The target is a coil containing protein from Clostridia.

Target sequence: MSRNEIEQKIRDLKTRLSCQESDIGDWKVAKCMEYSTLGLEAPYDFQELHEKRQAVRNEIDALEAELKIAPISEEEIA

Starting binder sequence: SRRRRRRRIDRELLELINRIFRRLLRGDDNEEVDEEFVEGIEQILEEISSEDLLDYLMLFLEEFLSSMEYRGDPRGARLIRRIRSLFRRARRRR

Structure prediction before any mutation:
Amino acid sequence: MSRNEIEQKIRDLKTRLSCQESDIGDWKVAKCMEYSTLGLEAPYDFQELHEKRQAVRNEIDALEAELKIAPISEEEIA
Amino acid sequence: SRRRRRRRIDRELLELINRIFRRLLRGDDNEEVDEEFVEGIEQILEEISSEDLLDYLMLFLEEFLSSMEYRGDPRGARLIRRIRSLFRRARRRR
Repeated sequence: MSRNEIEQKIRDLKTRLSCQESDIGDWKVAKCMEYSTLGLEAPYDFQELHEKRQAVRNEIDALEAELKIAPISEEEIA
Repeated sequence: SRRRRRRRIDRELLELINRIFRRLLRGDDNEEVDEEFVEGIEQILEEISSEDLLDYLMLFLEEFLSSMEYRGDPRGARLIRRIRSLFRRARRRR
């Protein structure tokens, strides 16, 4: 995978965490936390939501580590 | 019953945790605010005997602090390690 492809994948994964249209986005987390503070049952499976989000964060960390050791391509040097 | 009474007490403790979070989010980024947060969580953990509540609080804190880190707030990374340590100690006491 090229450095450009790694960087694009990282951006896409970060967008999955933050985008208001994402099925695992920050907006769902905020709603679950709000309901919990009111003593109400969360509207989504919070355990499942967290696990999916943590998997994405772990993937970002792995890609960032790969980016640090990836060889510099001739395309990027030019 | 004891389970129903404990569940009501647990809800009240969760509300206290949320008040502490709101204070942290409005406070300055400094070690004194960090210490107050960690101490507050530690005190709450000393009163909790339910493994289900411990699991839920850890889930809540893990997600909240990880989200702070990924938004670029360095308090997330600093606090999550300390909070994980507190939870490991609380589980060993059982």

Every structure and binding outcome described here is computed, and none has been measured.

## Variant 1: Y56F/R71H

With Y56F/R71H in place, the binder is predicted to underperform the starting design, which stays as the working design. Both positions lie on the binder's third helix, where Tyr56 hydrogen-bonds to target Ser36 and Arg71 forms a salt bridge with target Asp26. Phenylalanine lacks the hydroxyl and histidine is mostly uncharged, so either could matter, but the variant's placement is too uncertain to tell.

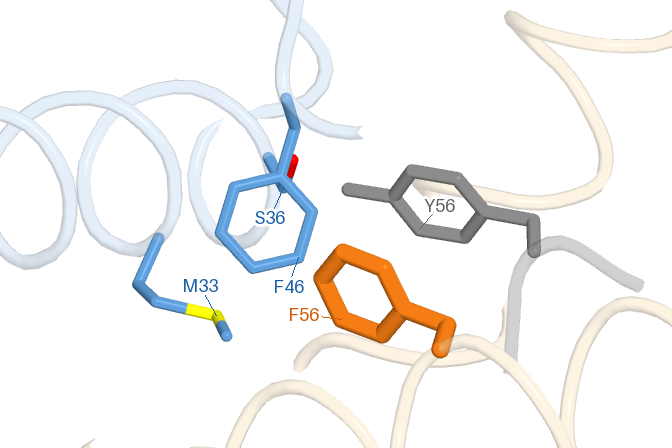
Y56F beside target Met33, Ser36 and Phe46, with the old side chain gray, the new one orange and target residues blue. The close-ups each come from a single predicted structure, whose polar contacts are dashed; only those that persist from model to model count as bonds in the text.

## Variant 2: E63L/R71V

The predicted effect of E63L/R71V on binding is strongly negative. Binder Glu63 forms salt bridges with target Arg53 and Arg57 and a hydrogen bond to His50. Leucine can do neither, and valine at 71 cannot pair with target Asp26. No reliable binding mode emerges, plausibly because both charged anchors are gone.

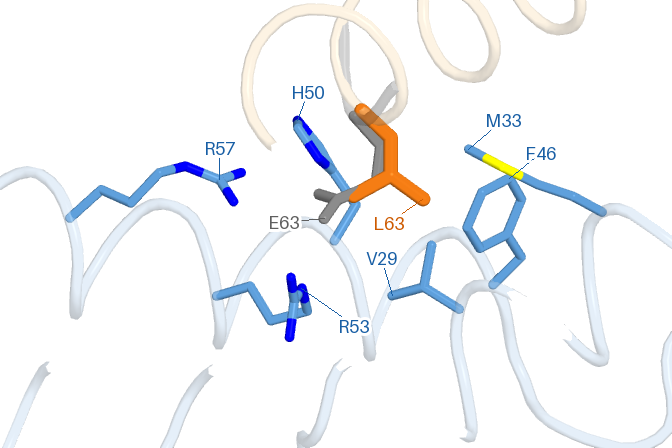
E63L laid onto the earlier design's pose, near target His50, Arg53 and Arg57.

## Variant 3: F60M/S66P

Let's talk about F60M/S66P. It greatly helps predicted binding and becomes the working design. Binder Phe60 touched only target Met33; in a shifted pose, Met60 also reaches Val29, Cys32 and Phe46. Pro66 rests against target Arg57, as serine did. Binder Ile17, Asn18 and Leu57 close in on target Met33, while Leu59 leaves target His50. Better burial of this hydrophobic patch may explain the gain, though either replacement could drive it.

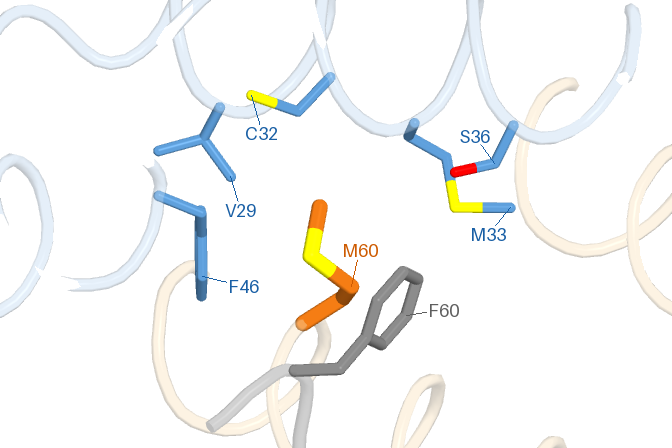
F60M among target Val29, Cys32, Met33 and Phe46.

## Variant 4: Y56F/M60T

The prediction for Y56F/M60T puts its effect on binding at about nil, and neither replacement is kept. Phe56 gives up the hydrogen bond to target Ser36 but adds contact with Met33. The short Thr60 only grazes target Phe46, abandoning the rest of methionine's patch. The contacts don't readily explain why this costs so little.

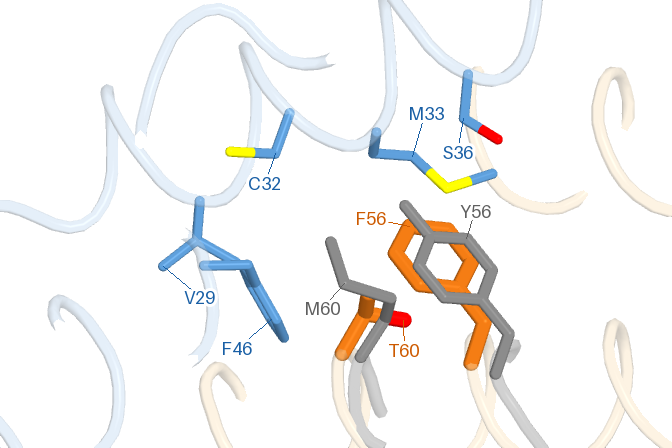
M60T and Y56F near target Cys32, Met33, Ser36 and Phe46.

## Variant 5: M60F

With M60F in place, the binder is predicted to outperform the working design, and replaces it. Phe60 meets the same target residues as methionine, Val29, Cys32, Met33 and Phe46, perhaps filling the space more snugly with its rigid ring. Binder Arg71 also gains a hydrogen bond to the backbone of target Ser18. Only S66P now separates this design from the start, so the proline accounts for the net gain, possibly by reshaping the third helix.

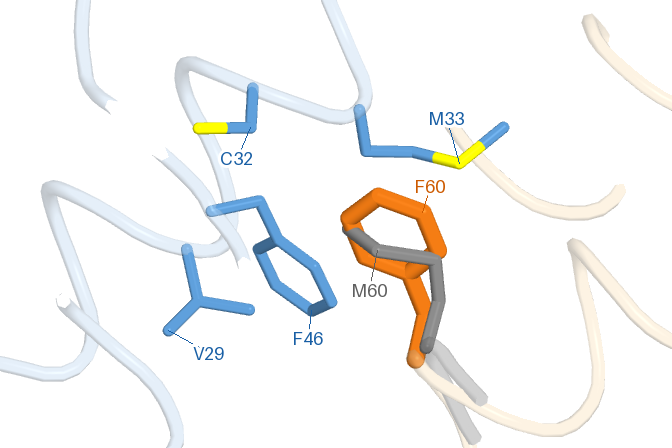
M60F against target Val29, Cys32, Met33 and Phe46.

## Variant 6: E63K/Y70F

The computed effect of E63K/Y70F on binding is strongly negative, and the variant finds no dependable placement. Binder Tyr70 lies against target Lys14, Leu17, Arg57 and Ile60, and phenylalanine retains the ring for that job. Lysine at 63, however, would bring a positive charge to target Arg53 and Arg57, making it the likelier culprit.

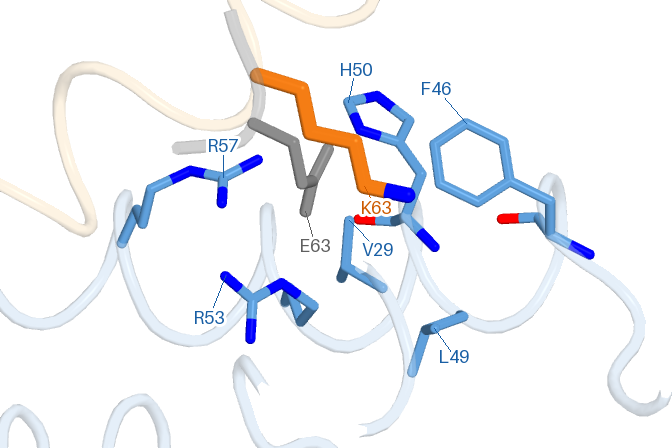
E63K laid onto the earlier design's pose, facing target His50, Arg53 and Arg57.

## Variant 7: E15R/S67M

Now take E15R/S67M. It helps predicted binding, and both replacements join the working design. Binder position 15, on the first helix, only brushes target Thr37 before and after. At 67, serine's hydrogen bonds to target Asp26 and Arg53 give way to methionine lying against Asp26 and Val29. Binder Arg22 gains a salt bridge to target Glu34 and Phe21 reaches Ala30, though Phe64 loses contacts. Methionine's nonpolar reach may be the advantage, but it isn't tested alone.

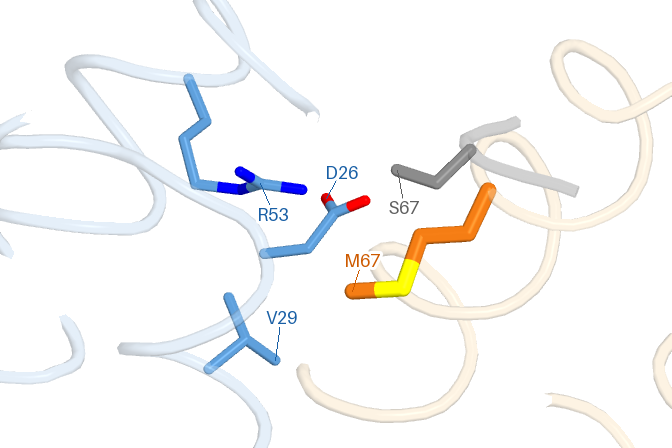
S67M beside target Asp26, Val29 and Arg53.

## Variant 8: D34L/Y56F

For D34L/Y56F, the predicted effect is unfavorable, and the pair is dropped. Binder position 34, on the second helix, has no lasting target contact either way. Phe56 loses the hydrogen bond to target Ser36 and spreads onto Cys32 and Met33, while binder Phe60 loses Cys32 and Phe64 loses Met33. The ring may simply be displacing its neighbors, although D34L could also act through the fold.

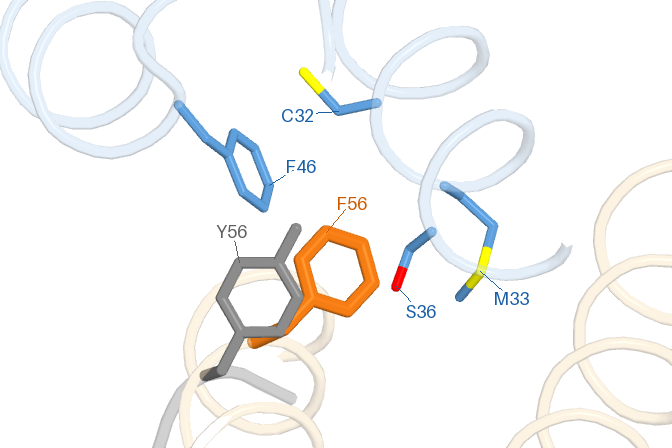
Y56F among target Cys32, Met33, Ser36 and Phe46.

## Variant 9: P66D/Y70R

With P66D/Y70R in place, the binder roughly matches the working design in predicted binding, and neither replacement is adopted. Asp66 adds salt bridges to target Arg53 and Arg57 but sits near Asp26. Arg70 pairs with that Asp26 but approaches Arg53, and of tyrosine's contacts it keeps only target Leu17. Each attraction arrives with a repulsion, so the changes may cancel.

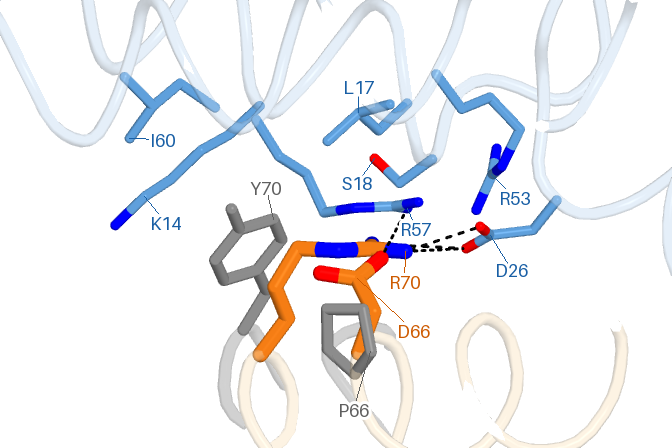
Y70R and P66D near target Leu17, Asp26, Arg53 and Arg57.

## Variant 10: N18Y/E63N

The effect of N18Y/E63N on modelled binding is strongly negative. Binder Tyr18 keeps asparagine's contacts with target Met33 and Thr37 and adds Glu34, which loses its salt bridge to binder Arg22. Asn63 hydrogen-bonds to target His50, Arg53 and Arg57, but being neutral it forms no salt bridges. Hydrogen bonds alone may be a poor substitute for charge here, though the tyrosine could share the blame.

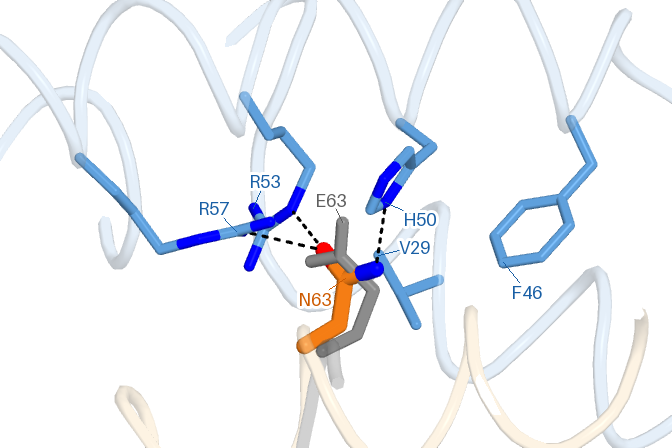
E63N facing target His50, Arg53 and Arg57.

## Variant 11: Y56H/E63L

Let's turn to Y56H/E63L. It badly hurts predicted binding, leaving no trustworthy picture of the complex. Histidine puts a smaller ring where binder Tyr56 met target Ser36 and Phe46. Leucine at 63 again offers no counter-charge to target Arg53 and Arg57, a feature shared with variant 2 and the more probable cause.

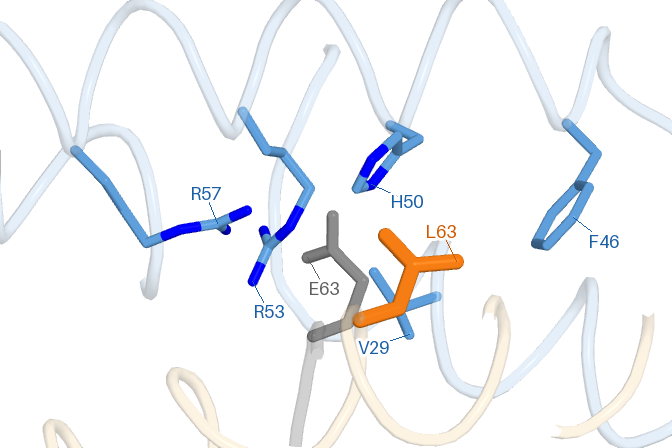
E63L near target Phe46, His50, Arg53 and Arg57.

## Variant 12: M67S/R84F

The prediction for M67S/R84F is very unfavorable. Ser67 regains a hydrogen bond to target Asp26 but lacks methionine's contact with Val29, and binder Tyr56 and Leu59 slip off target Phe46 and His50, respectively. Position 84, on the binder's fourth helix, makes no consistent target contact with either side chain. This points toward losing Met67 as the cause, without excluding an effect of Phe84 on the fold.

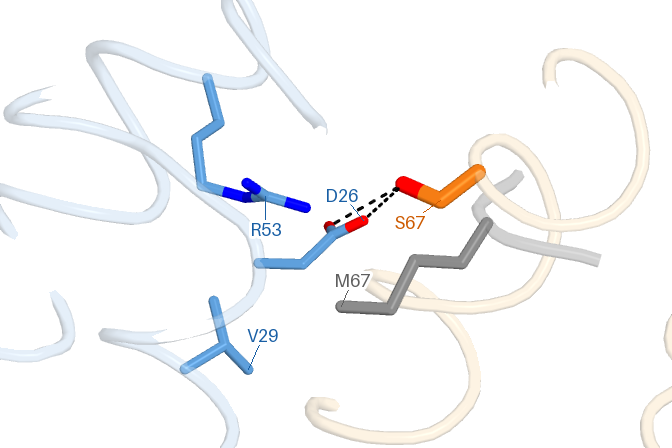
M67S beside target Asp26, Val29 and Arg53.

## Variant 13: M67S/Y70Q

With M67S/Y70Q in place, the binder is predicted to fall far short of the working design. Neither Ser67 nor Gln70 keeps a stable hold on the target. Methionine had covered target Asp26 and Val29, and tyrosine Lys14, Leu17, Arg57 and Ile60, so these smaller polar side chains apparently leave this end of the third helix unsupported.

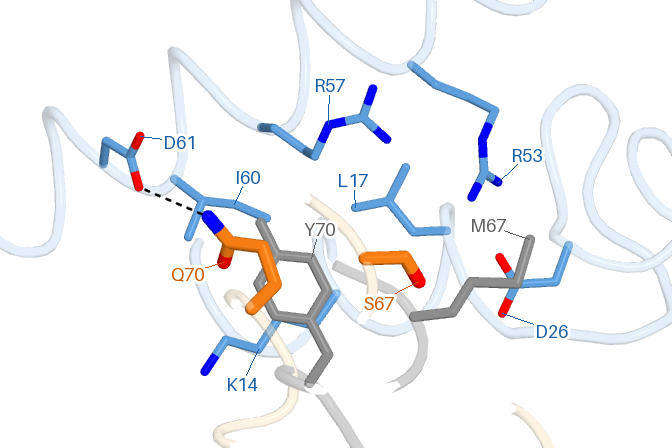
Y70Q and M67S near target Leu17, Asp26, Arg57 and Ile60.

## Variant 14: N18D/Y70S

The expected effect of N18D/Y70S on binding is negative. Binder Asp18 touches target Met33 and Thr37 as asparagine did, but Ser70 is too short to retain tyrosine's contacts. Binder Leu14 also loses target Met33 and Ser36, and Arg22 loses target Glu34. Both the missing ring and a new negative charge near that glutamate could contribute.

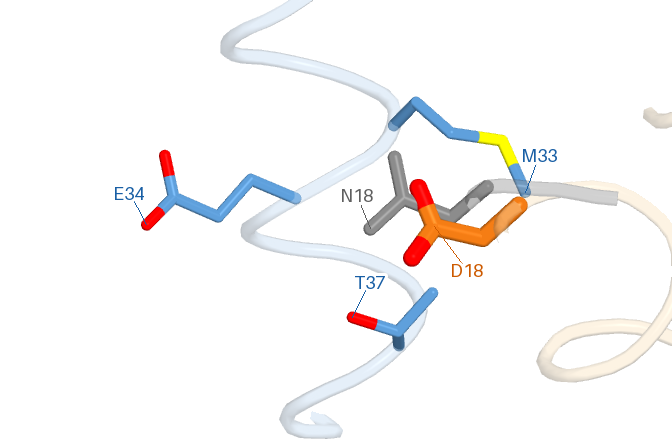
N18D near target Met33, Glu34 and Thr37.

## Variant 15: F60I/E62F

Consider F60I/E62F. It sharply hurts predicted binding, and the binder cannot be placed with confidence. Branched isoleucine may fit poorly where binder Phe60 covered target Val29, Cys32, Met33 and Phe46, while Phe62 adds bulk where glutamate only skimmed target His50 and Arg57. Since threonine, also branched, was tolerated at 60 in variant 4, isoleucine's shape is not a sufficient explanation.

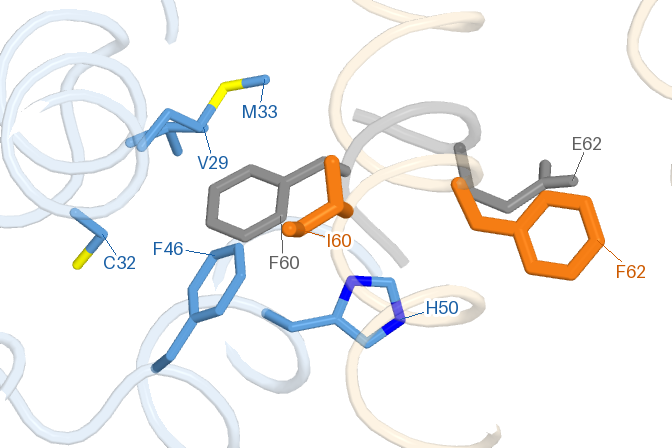
F60I and E62F near target Val29, Met33, Phe46 and His50.

## Variant 16: N18V/E63S

For N18V/E63S, the computed effect is very unfavorable, with no convincing binding mode. Valine removes the binder's amide beside target Met33 and Thr37. Serine at 63 is both short and uncharged, so forfeiting the salt bridges to target Arg53 and Arg57 is probably the greater loss.

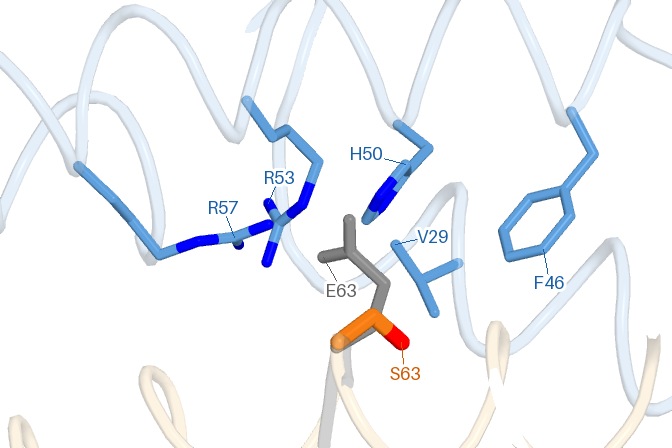
E63S laid onto the earlier design's pose, near target His50, Arg53 and Arg57.

## Variant 17: F60W/E63T

With F60W/E63T in place, the binder is predicted to do far worse than the working design, and its position is unresolved. Tryptophan might crowd the target patch around Met33 and Phe46. But threonine removes the charge facing target Arg53 and Arg57, which could suffice, so this says little about tryptophan itself.

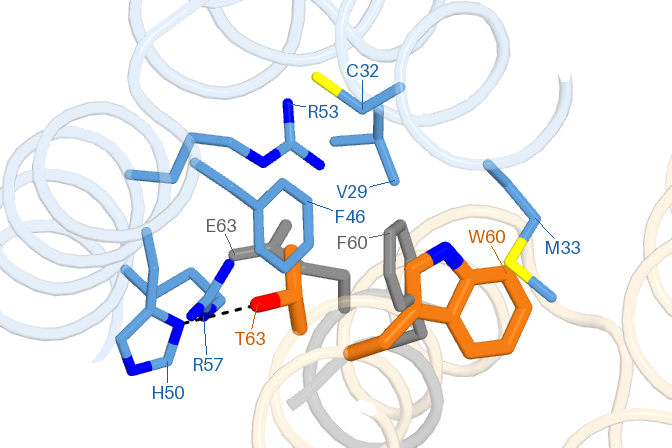
E63T and F60W near target Met33, Phe46, Arg53 and Arg57.

## Variant 18: I17M/Y56Q

The predicted effect of I17M/Y56Q on binding is positive, and it becomes the working design. Both positions actually lose contact: Ile17 lay against target Met33, whereas Met17 just grazes Thr37, and Gln56 only brushes target Ser36, without tyrosine's hydrogen bond or its contact with Phe46. Meanwhile binder Asn18 gains a hydrogen bond to target Thr37, Phe21 reaches Met33 and Leu25 reaches Ala30, as Leu14 and Asn18 leave Met33. The benefit may come from the first helix settling differently, and neither replacement can be credited alone.

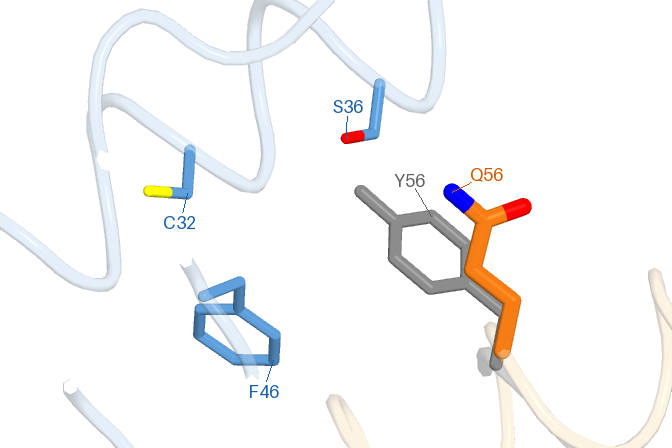
Y56Q near target Cys32, Ser36 and Phe46.

## Variant 19: E63D

Let's talk about E63D. It leaves predicted binding essentially unchanged, so glutamate stays. Though shorter, binder Asp63 keeps the salt bridges to target Arg53 and Arg57, the hydrogen bond to His50, and the contacts with Val29 and Phe46. Negative charge seems to matter more here than exact length.

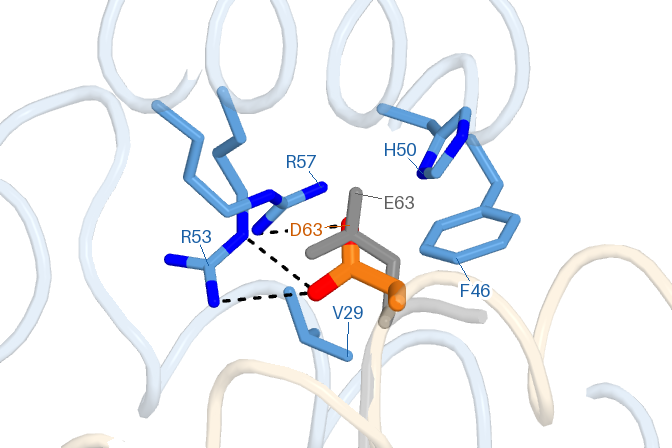
E63D facing target His50, Arg53 and Arg57.

## What the target wants

The best design overall is variant 18, which carries E15R/I17M/Y56Q/S66P/S67M. It is predicted to bind far better than the start, with a confidently modelled interface.

Final binder sequence: SRRRRRRRIDRELLRLMNRIFRRLLRGDDNEEVDEEFVEGIEQILEEISSEDLLDQLMLFLEEFLPMMEYRGDPRGARLIRRIRSLFRRARRRR

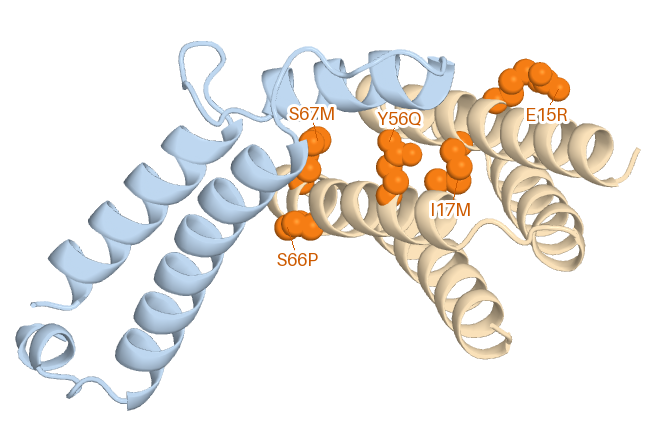
The whole final complex, with the target pale blue, the binder pale orange and side chains that differ from the start as orange spheres.

Above all, the predictions favor an acidic residue at binder position 63, facing target His50, Arg53 and Arg57. Glutamate and aspartate both serve, while every variant with a neutral or positive residue there fares far worse, albeit always alongside a second replacement.

Around that charge, they favor hydrophobic side chains on the third helix. Phenylalanine is preferred to methionine at 60, against target Cys32, Met33 and Phe46, and is flanked by binder Leu59 and Phe64. Proline at 66 improves on serine beside target Arg57. Met67 covers target Asp26 and Val29, Tyr70 spans target Lys14, Leu17, Arg57 and Ile60, and Arg71 pairs with target Asp26. On the first helix, binder Leu14, Asn18, Phe21, Arg22 and Leu25 line the target's surface from Ala30 to Thr37, with Asn18 supplying a hydrogen bond. Position 56 needs neither a ring nor a hydrogen bond to target Ser36, at least alongside Met17.

The predictions argue against removing the charge at 63 or putting small polar residues at 67 and 70, and show no gain from new salt bridges that also bring like charges together.